Nanobody designs against YjbR protein from Asticcacaulis

Target, YjbR: MVDSALVHELVAVLPGAINDSTPERLIFSVRGRGFAWTFMQRDTPKQKRWPNRDVLAVSCPLDHKELLIEAAPDIFFDDAHYRGYPAVLVRLPAISADELANLLARAHAMQLNKPLKPKRPRQ

Starting nanobody (VHH), numbered sequentially along the chain: QVQLVETGGGLVQAGGSLRLSCAASGNISNAFLLGWYRQAPGKQRELVAAILGPDGTSYADSVQGRFTISRDNAKNAVYLQMNSLTPEDTAVYFCNARSISPRNRRSVEEYWGQGTQVTVSS

Co-folded model of the target and the binder:
């Protein structure tokens, strides 16, 4: 069973990862790009979003996101707010530590390896 | 416990190539990070190359395009192919692995080799 302490340990060893988490919300980035964060849940359209500490959003290519949800819907899911967005929602009580470690490392690599903006030529 | 042993270091002329190998005494196929670090005299240890998860890779800017990290799960080994070497690549190179503890599934285990010297002459 995965808790937030393990998520902190897994991220702490990833090169260049920045931890901006609060006691209520996990927030991790690399090169200024988020790769994992606590899901802000809304139960009805009129309610304020609240941090669901059992659900971690993790950066993921869209085609891989769809495959994960199809293969293991009790672990991986989507939300209308996230439709078409390259992140998958993960139920932390359901995912194994080994699977989460690999998912976080992949999400980190995805954001780390995005091309840097080229320097603008002098005008 | 996993023990990591680096081999393949040595003296090479600038422009040359070396291939470092890291043999593991235990199973590293489940490691979520496999890396090569280096430390030159008087400098801090720096990441050179890493395999991140099943298929991600990362390289230091100084080695991008010249070095290639790879793994062979059947041989329980990690490799670093180093091409177009320069004197600035002179350092002790260390293999590193990080995985979830099989005994305590709530902690990360970290393993380091003892290092192998790479010396690039001008």
């Amino acid at each position: 069973m995965v808790d937030s302490a393990l998520v902190h340990e897994l991220v702490a060893v990833l090169p260049g990862a920045i931890n901006d988490s609060t006691p209520e919300r996990l927030i991790f980035s690399v090169r200024g790009r988020g790769f994992a964060w606590t899901f802000m849940q809304r139960d009805t359209p009129k309610q304020k979003r609240w941090p669901n500490r059992d659900v971690l959003a993790v950066s993921c290519p869209l085609d891989h996101k769809e495959l994960l949800i199809e293969a293991a819907p009790d672990i991986f899911f989507d939300d209308a707010h996230y439709r078409g967005y390259p992140a998958v929602l993960v139920r932390l009580p359901a995912i194994s530590a080994d699977e989460l470690a690999n998912l976080l490392a992949r999400a980190h690599a995805m954001q780390l390896n995005k091309p840097l903006k080229p320097k603008r030529p002098r005008q | 416990q996993v023990q990591l042993v680096e081999t393949g270091g040595g003296l090479v002329q600038a422009g040359g190539s070396l291939r470092l190998s890291c043999a593991a005494s235990g199973n590293i196929s489940n490691a979520f990070l496999l890396g090569w670090y280096r430390q030159a005299p008087g400098k801090q240890r720096e990441l050179v190359a890493a395999i991140l998860g099943p298929d991600g890779t990362s390289y230091a800017d100084s080695v991008q395009g010249r070095f290639t990290i790879s793994r062979d799960n059947a041989k329980n080994a990690v490799y670093l192919q180093m091409n177009s070497l320069t004197p600035e690549d002179t350092a002790v190179y260390f293999c590193n692995a990080r995985s979830i503890s099989p005994r305590n599934r709530r902690s990360v285990e970290e393993y380091w080799g003892q290092g192998t010297q790479v010396t690039v002459s001008s």

All structures and effects on binding described here are computed predictions, not laboratory measurements.

Design 1. The starting nanobody, the first working design, receives F32->M/D55->N/G56->R. F32 in CDR1 rests against target L10, V13, A101 and N102. In CDR2, D55 forms a salt bridge with target R106, and G56 grazes target A109. The mutations are predicted to impair binding and are dropped. The model finds no reliable placement for this binder. Losing the aromatic ring or the charge pair could be responsible.

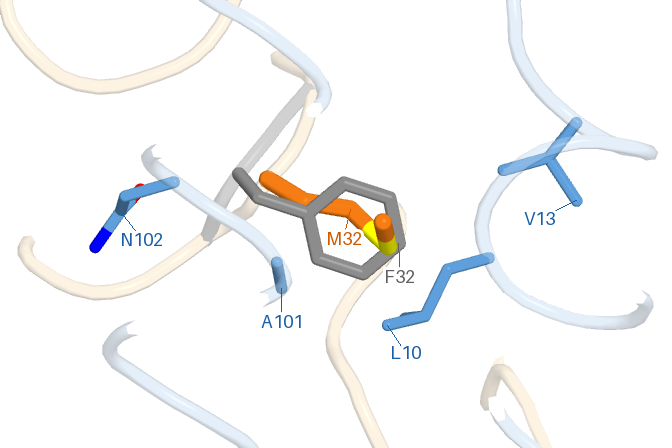
F32->M laid onto the earlier pose, with the old side chain gray, the new one orange, and target L10, V13, A101 and N102 blue. Each close-up shows one of several predicted models, with close polar atoms joined by dashes; the discussion ignores those that don't recur across predictions.

Design 2. G53->P/S58->A alters CDR2, where G53 lightly touches target N102 and A105, and S58 just reaches target L112 and N113. By the model, this design is less likely to bind, so the working design stands. Its position on the target is uncertain. Proline may forbid a backbone shape that glycine allows, though the two mutations cannot be separated.

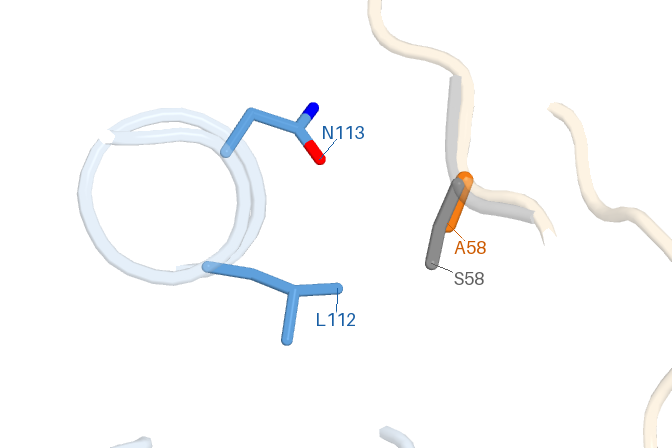
S58->A overlaid on the earlier pose, beside target L112 and N113.

Design 3. I100->F replaces a CDR3 side chain that lies against target A97, D98 and A101. The mutation is predicted to impair binding and is not kept. No dependable complex emerges. Small alanines let a neighbor come close to the target helix, and isoleucine probably fits this space better than a rigid ring.

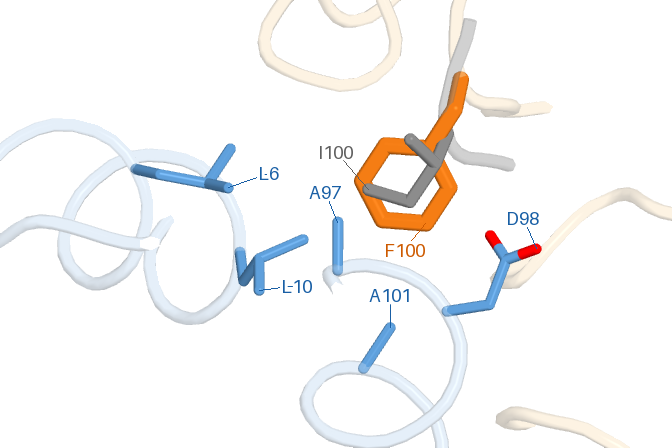
I100->F among target L6, L10, A97, D98 and A101.

Design 4. D55->I/I100->Y/R105->W changes the same isoleucine and the binder's side of the salt bridges from D55 to target R106 and from CDR3 R105 to target D98. The result is less likely to bind, by the model, and is set aside. Its contacts cannot be assigned with confidence. A ring at 100 may again fit poorly, and the lost charge pairs may add to the cost.

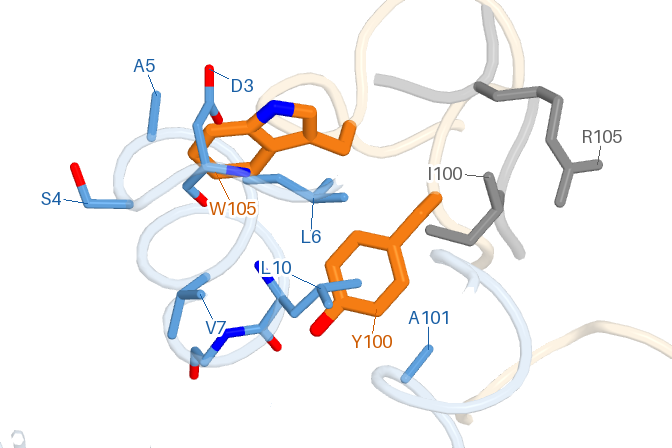
I100->Y/R105->W laid onto the earlier pose, near target D3, L6, V7, L10 and A101.

Design 5. I100->T/V108->S falls within CDR3. I100 covers target A97, D98 and A101, while V108 leans on target E9 and L10 and makes a backbone hydrogen bond to that glutamate. The pair is predicted to impair binding, leaving the working design unchanged. The model does not settle on a pose. Smaller, polar side chains plausibly cover this largely nonpolar patch less well.

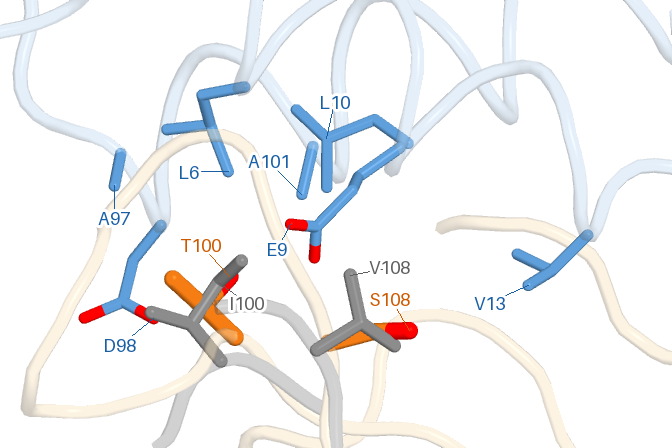
I100->T/V108->S overlaid on the earlier pose, with target E9, L10, A97, D98 and A101.

Design 6. L52->Y changes a CDR2 leucine that sits against target A105 and A109. It is predicted to improve binding, and this becomes the working design. The tyrosine keeps those contacts and also reaches target P15 and H108. Elsewhere, binder S58 gains a hydrogen bond to target N113, binder R98 gains one to the backbone of target V13, and binder V108 now meets that valine. Binder I100 loses touch with target A97. The benefit may come from both the ring's longer reach and these adjustments.

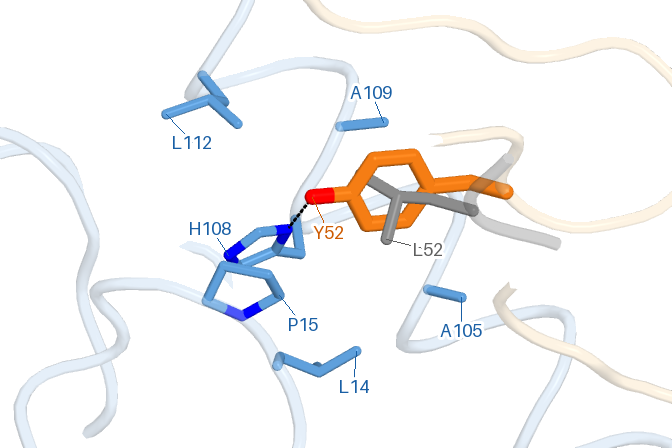
L52->Y with target P15, A105, H108 and A109.

Design 7. V108->I adds one carbon to the CDR3 side chain now touching target L10 and V13. By the model, the design is much less likely to bind, and valine stays. No trustworthy pose is available to explain so large an effect. There may be little spare room at 108 in this working design.

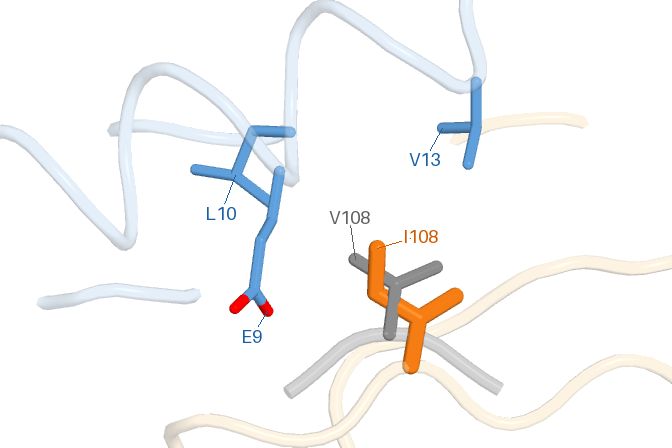
V108->I beside target E9, L10 and V13.

Design 8. The mutations are Y52->L/S58->Y/E110->K. Y52 contacts target P15, A105, H108 and A109, S58 hydrogen-bonds to target N113, and E110 in CDR3 has no consistent partner on the target. The set is predicted to improve binding greatly, and all three are carried forward. L52 lies against target P15 and A109, Y58 covers target P15 and L112, and K110 also lacks a consistent partner. Binder I100 regains target A97, while target V13 loses its hydrogen bond from binder R98 and its contact with binder V108. A ring spanning nonpolar proline and leucine is a plausible source of the gain, but Y58 is not tested alone, and the charge reversal at 110 could contribute.

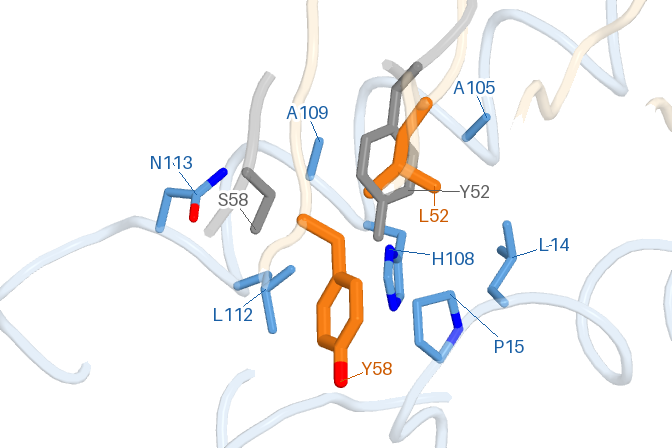
Y52->L/S58->Y with target P15, A105, H108, A109, L112 and N113.

Design 9. L33->T/G53->S/D55->N spans CDR1 and CDR2. L33 rests on target V13, G53 skims target N102 and A105, and D55 pairs with target R106. The mutations are predicted to impair binding severely and are discarded. The binder adopts a different pose, in which T33 hydrogen-bonds to target D63, S53 has no stable contact, and N55 only brushes target R106. Removing a nonpolar contact and a salt bridge together may leave too little to hold the earlier arrangement.

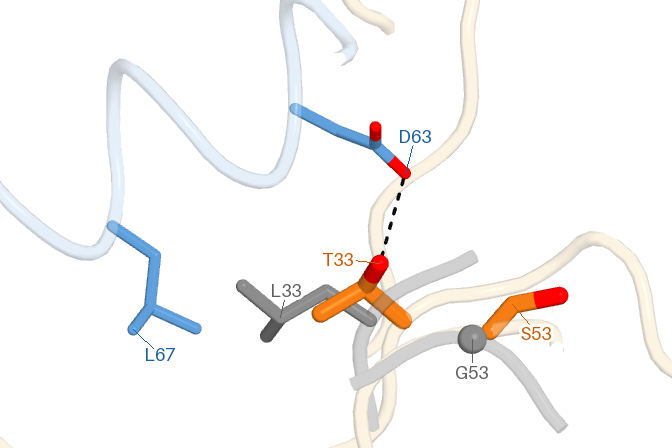
L33->T/G53->S, with the old binder laid onto the new pose near target D63 and L67.

Design 10. R105->K/V108->I returns to CDR3. R105 forms a salt bridge with target D98, and V108 contacts target E9 and L10, with a backbone hydrogen bond to the former. This design is more likely to bind, by the model, and becomes the working design. K105 only grazes target A97, and I108 lies against target E9 and L10 without the hydrogen bond. These contacts do not explain the gain. Since V108->I alone fares so poorly in design 7, its effect may depend on the surrounding sequence, or K105 may offset a cost.

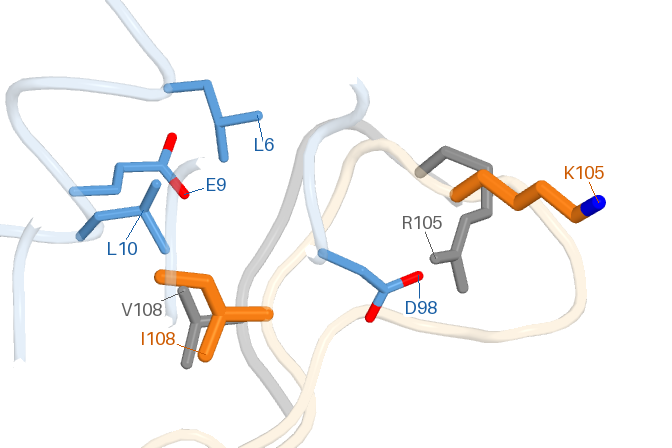
R105->K/V108->I near target L6, E9, L10 and D98.

Design 11. F32->P/D55->S/Y58->W replaces the ring against target L10, V13, A101 and N102, the acid paired with target R106, and the tyrosine over target P15 and L112. Together they are predicted to impair binding strongly, and none is kept. The binder cannot be placed reliably. Proline may distort CDR1 as well as remove aromatic surface, although the lost charge and the bulkier tryptophan are also candidates.

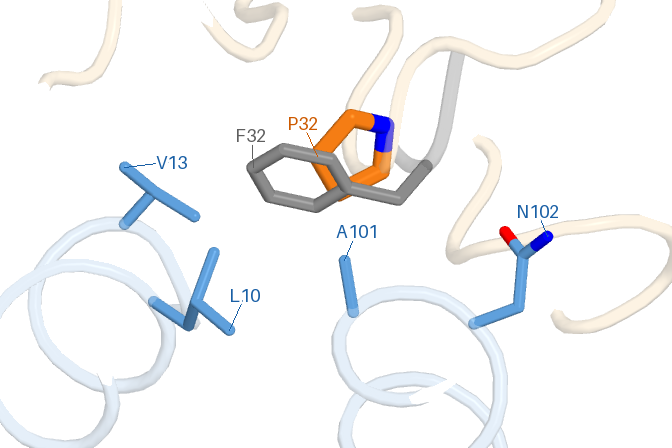
F32->P with target L10, V13, A101 and N102.

Design 12. I100->R/R106->S/I108->F lies wholly in CDR3. I100 touches target A97, D98 and A101, and I108 touches target E9 and L10. The binder's own R106 lies along target M1 and hydrogen-bonds to its backbone. The model makes this design far less likely to bind, and it is dropped. No clear pose results. Arginine could in principle pair with target D98, but larger side chains at 100 and 108 may crowd the helices, and serine is probably too short to reach target M1.

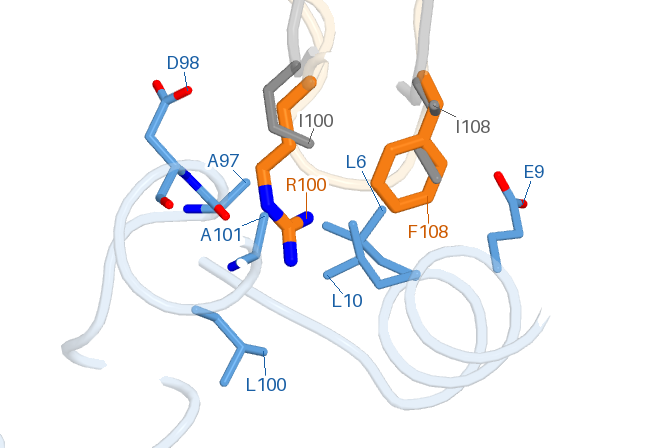
I100->R/I108->F laid onto the earlier pose, among target E9, L10, A97, D98 and A101.

Design 13. L52->I/Y58->A changes CDR2 residues that share target P15, with L52 also meeting target A109 and Y58 meeting target L112. The pair is predicted to impair binding greatly, so the working design stands. I52 contacts target P15 and A105, while A58 scarcely reaches target L112. Binder F32 loses target N102, and binder L33 loses target V13. Alongside design 8, this suggests that the ring at 58 matters, though the altered branching at 52 may share responsibility.

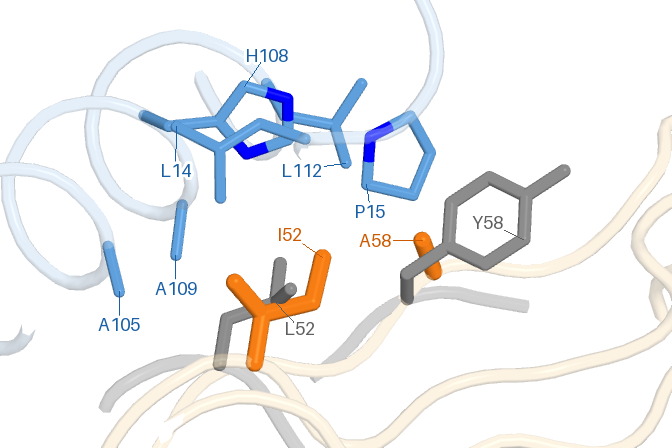
L52->I/Y58->A beside target P15, A105, A109 and L112.

Design 14. L33->Y swaps the CDR1 leucine resting on target V13 for an aromatic residue. The design is much less likely to bind, by the model, and leucine is retained. Despite its size, Y33 makes only glancing contact with target V13 and P15. The flat ring apparently cannot reproduce leucine's close fit against the valine.

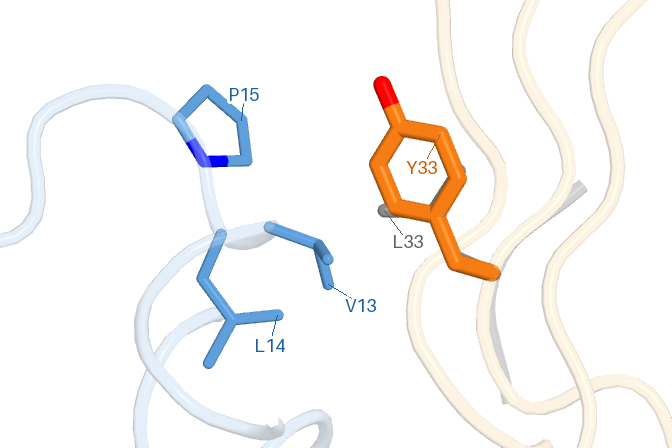
L33->Y with target V13, L14 and P15.

Design 15. L33->I/T57->G alters the same leucine on target V13, along with T57 in CDR2, which makes a backbone hydrogen bond to target N113. These mutations are predicted to impair binding sharply and are not carried forward. The bound arrangement is uncertain. Glycine can still make a backbone bond but may loosen the loop, and isoleucine's branch near the backbone may fit poorly at 33.

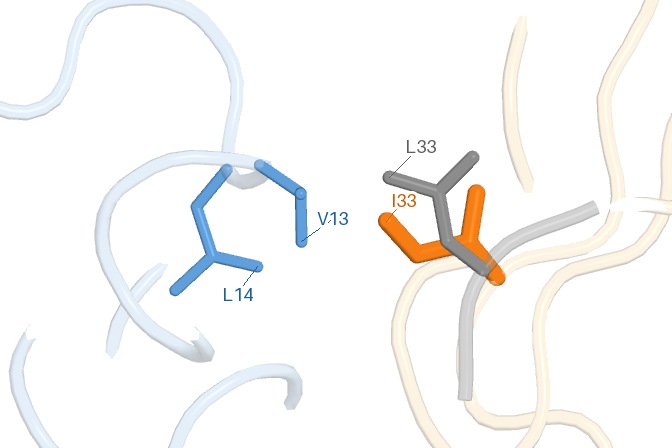
L33->I next to target V13 and L14.

Design 16. F32->L/L52->V/G56->Y shrinks two side chains and adds a ring. F32 contacts target L10, V13, A101 and N102, L52 contacts target P15 and A109, and G56 brushes that alanine. By the model, the result is far less likely to bind, and it is discarded. Y56 now lies against target H108, A109 and L112, but L32 keeps only target V13 and V52 only target P15. Binder L33 gains target P15, and binder I100 trades target A101 for L10. Binder P54 loses contact with target R106, and binder T57 loses its bond to target N113. The new contacts seem not to make up for thinner packing at the center.

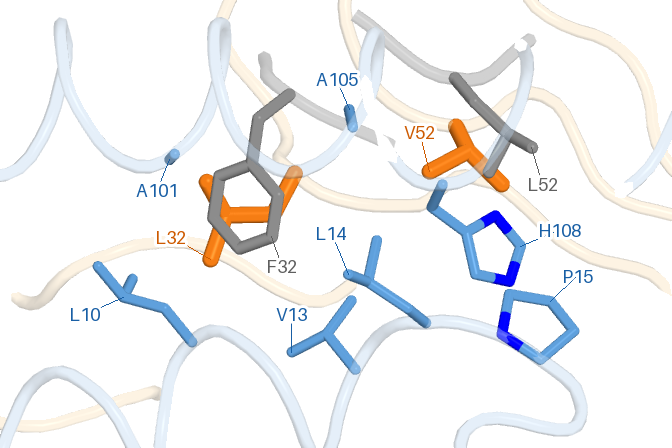
F32->L/L52->V among target L10, V13, P15, A101, A105 and H108.

The best overall is design 10, which differs from the start by S58->Y/R105->K/V108->I/E110->K. By the model, it is far more likely to bind than the starting nanobody, and its interface is predicted with confidence.

Final sequence: QVQLVETGGGLVQAGGSLRLSCAASGNISNAFLLGWYRQAPGKQRELVAAILGPDGTYYADSVQGRFTISRDNAKNAVYLQMNSLTPEDTAVYFCNARSISPRNKRSIEKYWGQGTQVTVSS

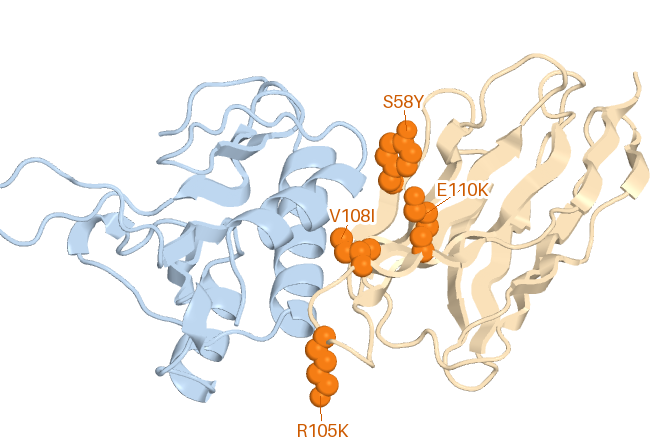
The whole final complex, with the target pale blue, the binder pale orange, and side chains that differ from the start as orange spheres.

The predictions favor a binder that lays closely fitting nonpolar side chains across the target's helices and the loop around its P15. Aromatic F32 bridges target L10, V13, A101 and N102, with binder L33 and R98 also on target V13. Binder L52, Y58 and framework L47 gather around target P15, the first two extending to target A109 and L112 respectively. Tyrosine at 52 is preferred to leucine while 58 is serine, but is untested alongside Y58. In CDR3, the model favors isoleucine at 100 against target A97, D98 and A101, and valine or isoleucine at 108 against target L10, depending on the rest of the sequence.

The favored polar contacts are an acid at binder 55 facing target R106, a backbone hydrogen bond from binder T57 to target N113, and a hydrogen bond from binder R106 to the backbone of target M1, although none is tested alone. The salt bridge to target D98 appears dispensable. The predictions argue most directly against phenylalanine at 100 and tyrosine at 33. On the weaker evidence of combined mutations, they also disfavor removing the rings at 32 and 58, neutralizing D55, putting polar side chains at 33, 100 or 108, and introducing proline or glycine into the contacting stretches of CDR1 and CDR2.